The target is a phage tail assembly protein from Cronobacter, and the stretch shown may be only one domain of it.

Target: MTQTNENTVTLVNPVKRGEQEISTITVIKPNAGTLRGVGLAALATCEVDALIKVLPRMTYPNLTEQEVIALELPDLMALAGKVVGFLSPTSEA

Starting design, a nanobody, with residues counted straight along the chain rather than by an antibody scheme: QVQLVESGGGLVQAGGSLRLSCAASGITGRIYAMGWYRQAPGKERELVAGIEWESGSTYYADSVKGRFTISRDNAKNTVYLQMNSLKPEDTAVYYCAAFILDRTLRVYWGQGTQVTVSS

Structure prediction before any mutation:
Amino acid sequence: MTQTNENTVTLVNPVKRGEQEISTITVIKPNAGTLRGVGLAALATCEVDALIKVLPRMTYPNLTEQEVIALELPDLMALAGKVVGFLSPTSEA
Amino acid sequence: QVQLVESGGGLVQAGGSLRLSCAASGITGRIYAMGWYRQAPGKERELVAGIEWESGSTYYADSVKGRFTISRDNAKNTVYLQMNSLKPEDTAVYYCAAFILDRTLRVYWGQGTQVTVSS
Repeated sequence: MTQTNENTVTLVNPVKRGEQEISTITVIKPNAGTLRGVGLAALATCEVDALIKVLPRMTYPNLTEQEVIALELPDLMALAGKVVGFLSPTSEA
Repeated sequence: QVQLVESGGGLVQAGGSLRLSCAASGITGRIYAMGWYRQAPGKERELVAGIEWESGSTYYADSVKGRFTISRDNAKNTVYLQMNSLKPEDTAVYYCAAFILDRTLRVYWGQGTQVTVSS
């Protein structure tokens, strides 16, 4: 059973697409294809430009780059935490 | 280089309190926001509390609202997390993070401080 709720972010400021609102984003574990064209060092330091490129590939519903750029800071902070969590081992001392 | 140093973690009984501090040094740009995250074993890192640096606007995860308070000292580039009414479920490594603009916007992370709440 997948623990999808722990990979899910509820946006403080929902993303609007015309009449539709997206308030819940699932962050998907990346693979090599997800990271293509994005510097590993930039992701390791979590540069926002790198986040703007990978989040569209790591989110469901898939956010666009413009939507990522428009995120309010609490929402960007929450998503950045999920990305870093996937990139960092959790059980090392 | 930017360094974030957390302090204040430790072992505490349920119902108790801890105060975390995180001082940022080596900053050559502007702090946009700072926040506290936590990660328990086998779980994903989650944002616990955040603060926008200029406005002072705060954000809290639902699980900590009313118990935790984030604050900042602009002059010291330091963020604090007051944790009251602690529960065993609050047990985690707590990480400080800073979103800093220096030509590009980057996120910097501390090494983490362990908080353990025993029942």

Every structure here is a computed model, and every effect on binding comes from a computed interface score, not from an experiment.

The first mutant is L105F/V107L, two substitutions in CDR3. In the starting design, L105 packs against V48 of the target and V107 against C46, and each also pairs backbone to backbone with the residue it packs on. Note on L105F/V107L: predicted binding goes plainly up. F105 keeps its backbone bond and its packing on V48, and now reaches L73 as well. L107 stays against C46, while its backbone bond moves to T45. The larger aromatic surface of F105 probably helps to cover the greasy L73, but the two changes arrive together, so we can't divide the credit. Both go into the working design.

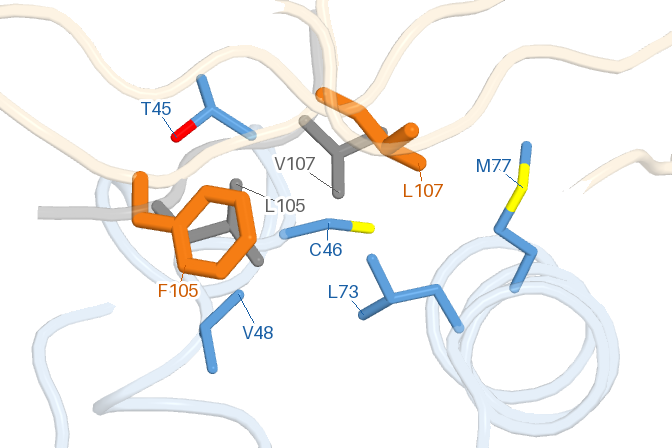
Close-up of L105F/V107L, with the old side chains in gray, the new ones in orange and target residues T45, C46, V48, L73 and M77 in blue. The close-ups each come from a single predicted structure, whose polar contacts are dashed; only those that persist from model to model count as bonds in the text.

Next comes S55T, in CDR2. S55 has no steady contact with the target. As far as binding the target goes, S55T is predicted to be about neutral. T55 makes no steady contact either, so one extra methyl group out here probably has nothing to act on. The working design keeps S55.

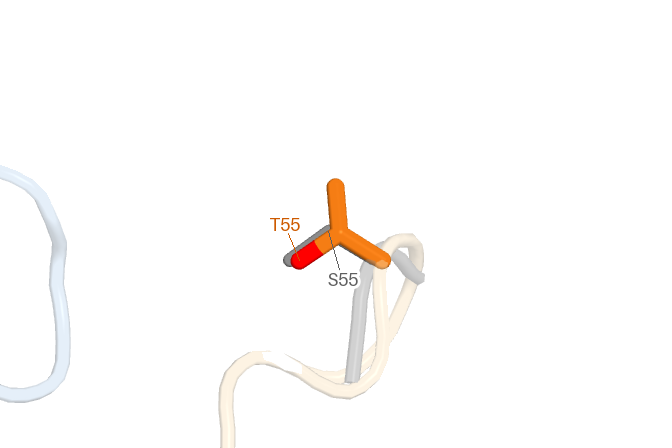
Close-up of S55T, with no target residue near enough to be drawn.

Now Y59N, also in CDR2. Y59 lays its ring over V12, P74 and A78 of the target. After Y59N, the binder is predicted to show a large loss in affinity relative to the working design. The model no longer settles on a dependable placement, so we can't read any contacts for N59, and the cause stays open. Y59 remains.

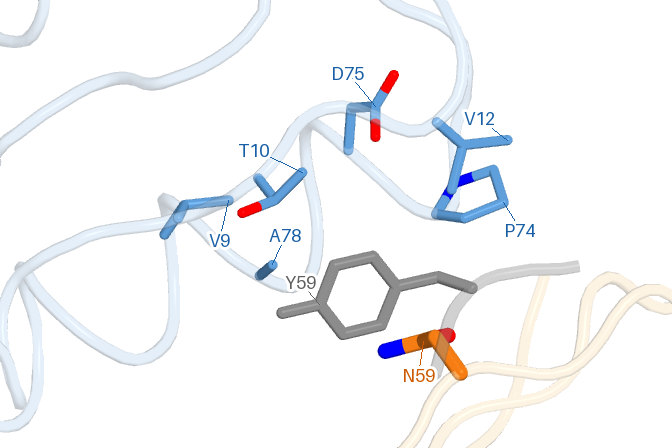
Close-up of Y59N, with target residues V9, T10, V12, P74, D75 and A78.

Back to CDR3 for F105W/R106Y. F105 packs on V48 and L73, with its backbone bonded to V48. Its neighbor R106 lies against T45 and E47. Note on F105W/R106Y: predicted binding goes far down. Neither new residue has a trustworthy position in the model. Tyrosine gives up the positive charge that sat beside the acidic E47, which may be part of the cost, but tryptophan came in alongside it and the two can't be separated. F105 and R106 stay.

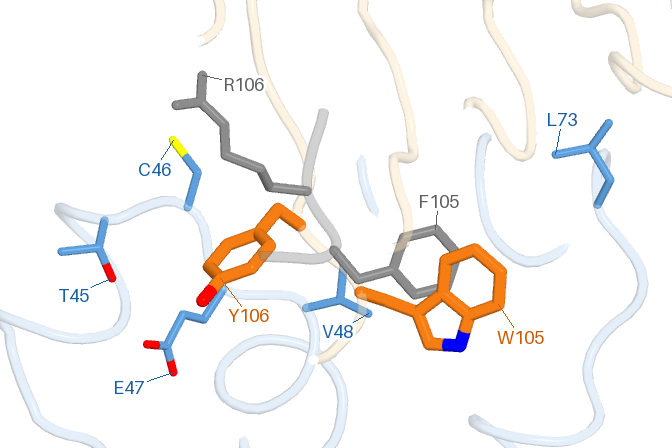
Close-up of F105W/R106Y, with target residues T45, C46, E47, V48 and L73.

The next mutant is F99Y, again in CDR3. F99 packs on V48, L76 and M77, a hydrophobic patch on the target's helices. As far as binding the target goes, F99Y is predicted to be plainly beneficial. Y99 keeps all three of those contacts, adds C46, and its side chain hydrogen-bonds to the backbone of C46. The likely reason is that tyrosine keeps the aromatic ring and adds a polar group that finds a partner. Elsewhere, D62 of the binder picks up a hydrogen bond to T10, and T104 lets go of E47. Y99 joins the working design.

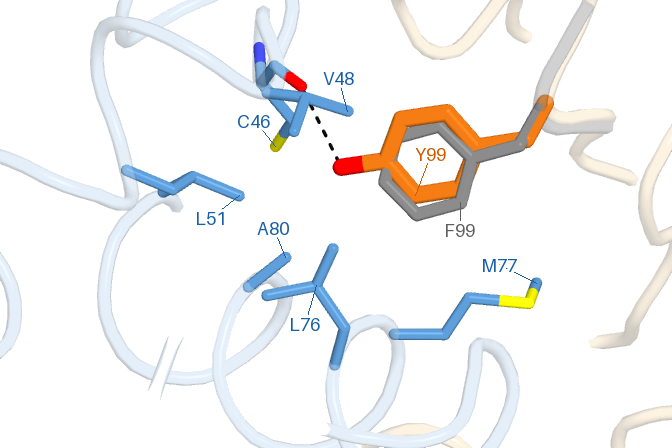
Close-up of F99Y, with target residues C46, V48, L51, L76, M77 and A80.

F105S returns to the phenylalanine that sits on V48 and L73, this time as a single substitution. After F105S, the binder is predicted to show a large loss in affinity relative to the working design. The model gives S105 no reliable position. Serine is small and polar, so it probably can't replace the hydrophobic cover that phenylalanine gives those two residues. F105 stays.

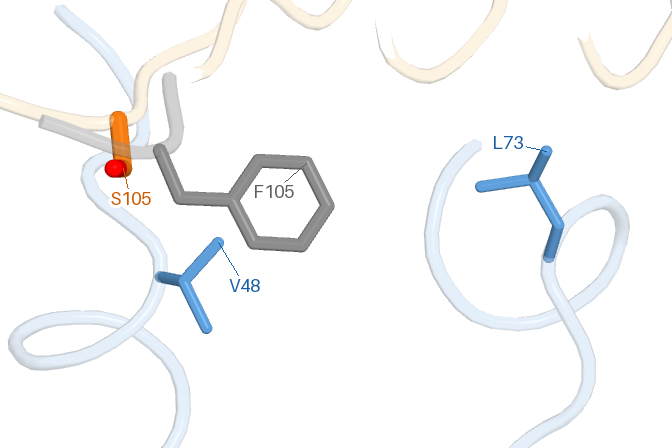
Close-up of F105S, with target residues V48 and L73.

Y99H tests the tyrosine that packs on C46, V48, L76 and M77 and hydrogen-bonds to the backbone of C46. Note on Y99H: predicted binding goes far down. The modelled complex loses its definition, and there are no contacts to compare. Histidine still has a ring, but a smaller and more polar one, which may suit this mostly hydrophobic patch less well. The working design keeps Y99.

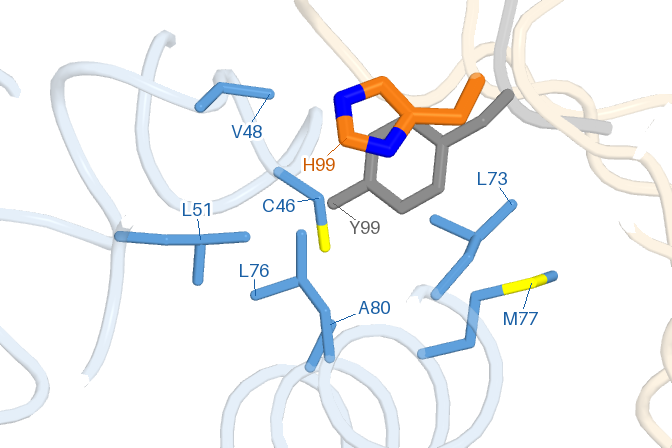
Close-up of Y99H, with target residues C46, V48, L51, L73, L76, M77 and A80.

L107A trims the CDR3 leucine that packs on C46 and pairs through its backbone with T45. As far as binding the target goes, L107A is predicted to be strongly detrimental. Yet A107 still packs on C46 and still makes the backbone bond. What disappears is elsewhere: Y32 leaves L73, Y59 leaves A78, and D62 loses its hydrogen bond to T10. Alanine offers much less hydrophobic surface, and that may loosen the fit beyond position 107 itself. L107 stays.

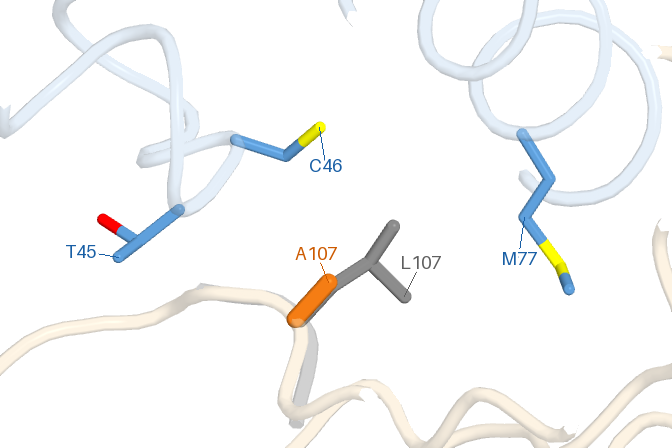
Close-up of L107A, with target residues T45, C46 and M77.

Still in CDR3, we have D102S/T104K. D102 has no steady contact with the target, and T104 only grazes E47. After D102S/T104K, the binder is predicted to show a plain gain in affinity over the working design. S102 touches nothing steadily, while K104 now packs on E47. Lysine is positive and E47 negative, so that pairing probably helps, though the two substitutions were never tried apart. The hydrogen bond from D62 to T10 is lost along the way. Both S102 and K104 are carried forward.

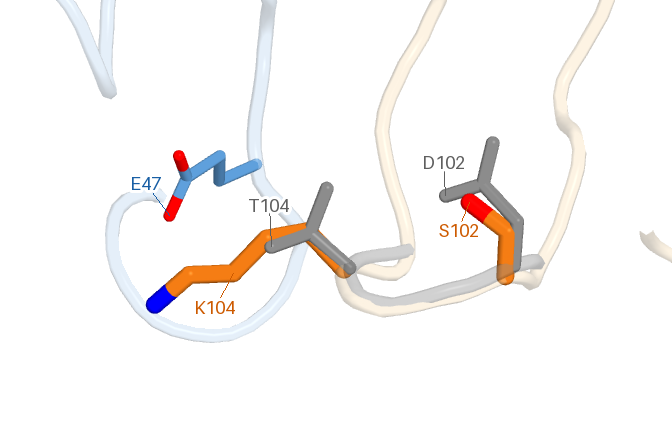
Close-up of D102S/T104K, with target residue E47.

Y32F/E52I spans two loops. Y32, in CDR1, packs on L73. E52, in CDR2, packs on P74 but also sits close to E72, a residue of the same charge. Note on Y32F/E52I: predicted binding goes far down. On paper, removing a negative charge near E72 looks harmless or even helpful, but the model finds no dependable pose. The contacts don't tell us why, or which substitution is responsible. Y32 and E52 remain.

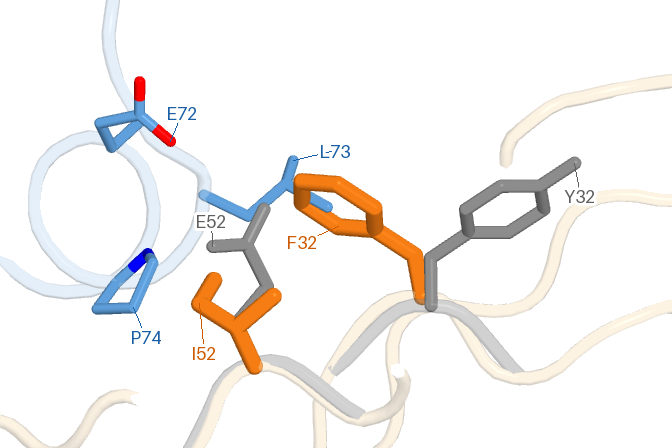
Close-up of Y32F/E52I, laid onto the earlier design's pose, with target residues E72, L73 and P74.

R106V/L107F changes two neighbors in CDR3. R106 packs on T45 and E47, and L107 packs on C46 with a backbone bond to T45. As far as binding the target goes, R106V/L107F is predicted to be strongly detrimental. This one is instructive, because F107 gathers a long list of contacts: V48, L51, L76, M77 and A80. Its backbone bond moves to C46, V106 keeps E47 but not T45, and E52 and Y59 lose contacts in CDR2. More contacts at one position clearly don't guarantee a better prediction. Losing arginine's positive charge beside E47 may contribute, but the pair leaves that unproven. R106 and L107 stay.

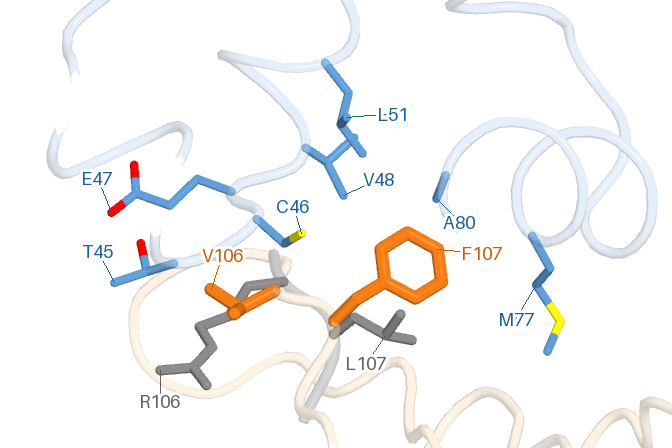
Close-up of R106V/L107F, with target residues T45, C46, E47, V48, L51, M77 and A80.

R106W/L107F keeps the same phenylalanine and puts a tryptophan beside it, so the same contacts to T45, E47 and C46 are at stake. After R106W/L107F, the binder is predicted to show a large loss in affinity relative to the working design. Here neither new side chain can be placed with confidence. Again the arginine's charge is gone, and again a bulky ring replaces L107, so we can't say which matters more. The working design is unchanged.

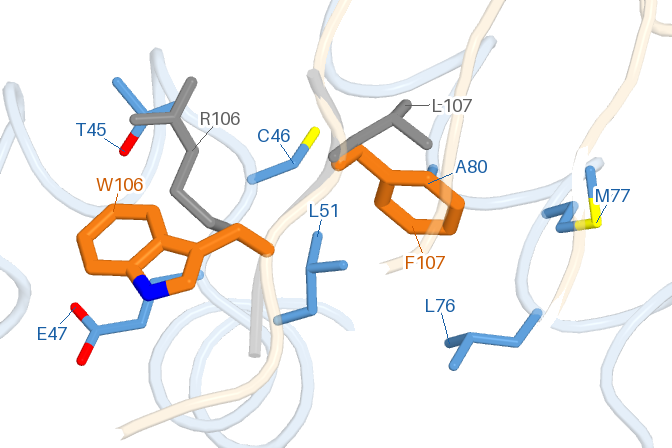
Close-up of R106W/L107F, with target residues T45, C46, E47, L51, L76, M77 and A80.

Y59N comes back, now in a background that carries Y99, S102 and K104. In this version Y59 packs on V12 and A78, and no longer on P74. Note on Y59N: predicted binding goes plainly up. The same substitution was predicted to do great harm earlier. This time N59 has a clear position: its side chain hydrogen-bonds to the backbone of T10 and to D75, and it packs on V12 and P74. A compact polar side chain probably suits these polar partners. Why the earlier background didn't allow this, the contacts don't show. N59 enters the working design.

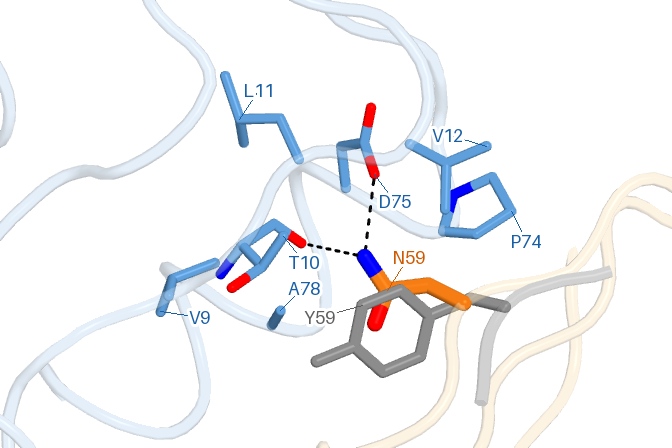
Close-up of Y59N in the later background, with target residues V9, T10, L11, V12, P74, D75 and A78.

E54D is a small change in CDR2, at a residue with no steady contact to the target. As far as binding the target goes, E54D is predicted to be about neutral. D54 makes no steady contact either, and it keeps the negative charge on a slightly shorter side chain, so little should change. E54 stays.

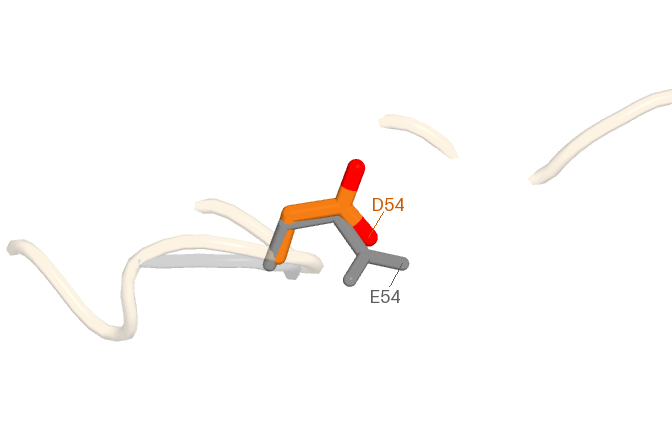
Close-up of E54D, with no target residue near enough to be drawn.

G35Q/G50A replaces two glycines. G35, in CDR1, just brushes M77, and G50, in CDR2, comes lightly against P74 and M77. After G35Q/G50A, the binder is predicted to show a large loss in affinity relative to the working design. The modelled pose falls apart. Both substitutions add a side chain where there was none, so crowding is a fair guess, with no way to tell which one does the damage. Both glycines stay.

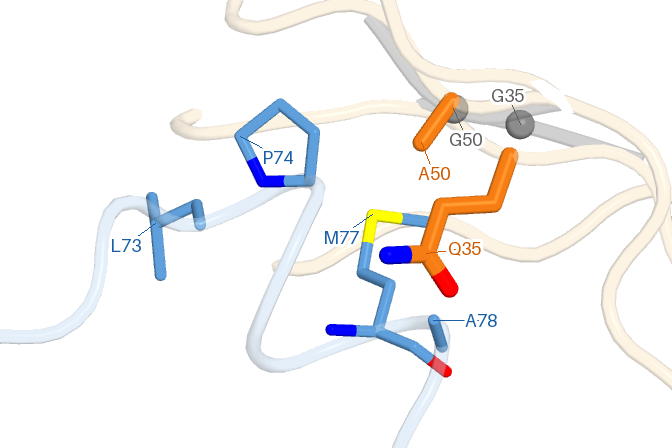
Close-up of G35Q/G50A, laid onto the earlier design's pose, with target residues L73, P74, M77 and A78.

I51L is in CDR2, where I51 makes only slight contact with P74. Note on I51L: predicted binding stays about put. L51 makes the same slight contact. The two side chains are equal in size and equally greasy, so the result is unsurprising. I51 stays.

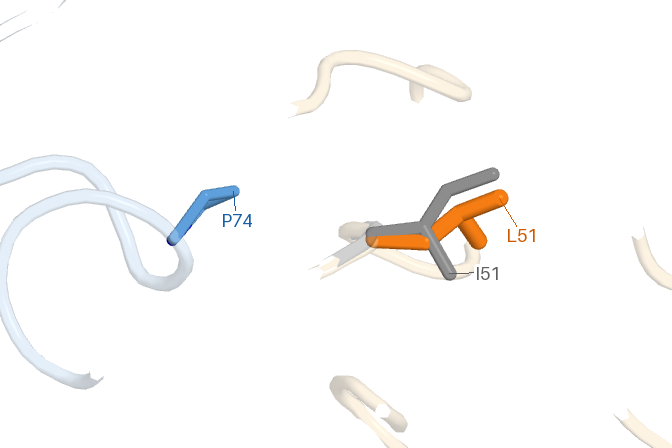
Close-up of I51L, with target residue P74.

Y32H takes the CDR1 tyrosine that packs on L73 and changes it alone. As far as binding the target goes, Y32H is predicted to be about neutral. H32 still packs on L73, so a smaller ring seems to be enough here. The working design keeps Y32.

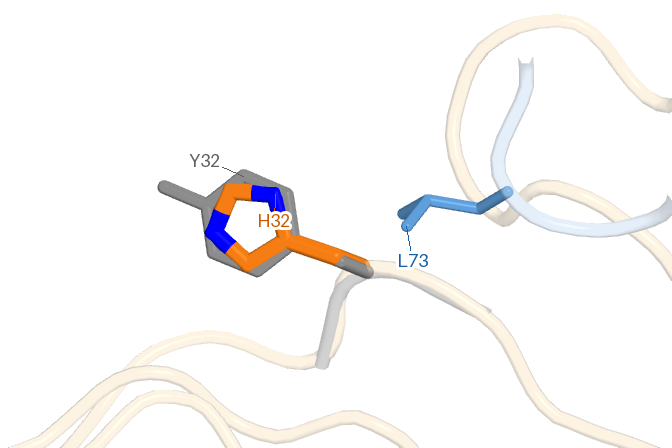
Close-up of Y32H, with target residue L73.

That leaves the design carrying Y59N, F99Y, D102S, T104K, L105F and V107L as the best of the series, predicted to bind far better than the starting one.

Best design: QVQLVESGGGLVQAGGSLRLSCAASGITGRIYAMGWYRQAPGKERELVAGIEWESGSTNYADSVKGRFTISRDNAKNTVYLQMNSLKPEDTAVYYCAAYILSRKFRLYWGQGTQVTVSS

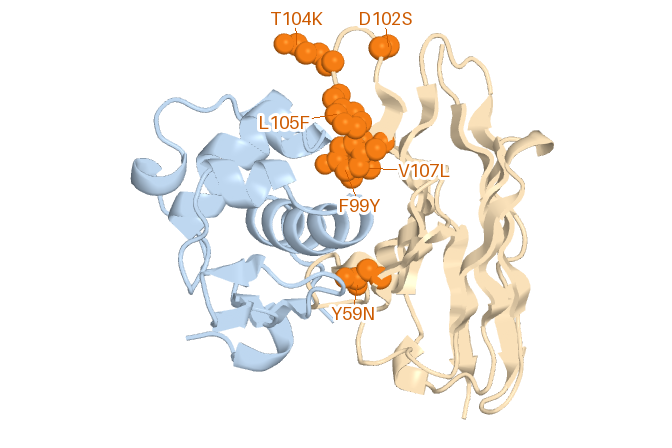
The whole final complex, with the target in pale blue, the binder in pale orange and the side chains that differ from the start as orange spheres.

So what does this target want from a binder? The predictions favor a CDR3 that lies along T45 to V48 and reaches the hydrophobic helix residues nearby. Position 105 wants a large hydrophobic side chain over V48 and L73. Phenylalanine serves, and serine on its own is predicted to be very costly. Position 99 wants an aromatic ring, best as tyrosine, which also bonds to the backbone of C46; histidine fares badly. Position 107 favors leucine. Alanine alone is too little, and phenylalanine appears only in poor pairs, so its own effect is unsettled.

Around the acidic E47, positive charge looks welcome. Lysine at 104 came in with a gain, shared with D102S, and every mutant that lost R106 did much worse, though always with a second substitution.

In CDR2, position 59 can use asparagine to reach T10 and D75, but only in the later background, so that lesson depends on its surroundings. Position 32 needs something that packs on L73, and tyrosine and histidine look equivalent. The framework helps too: in the final model, the Y37 side chain bonds to the backbone of M77, and W109 does the same with A44.

As for what to avoid, the predictions speak against filling G35 and G50 together, and against judging a substitution by its number of contacts. Positions 51, 54 and 55 tolerate the conservative swaps tried, and offer little to gain from them.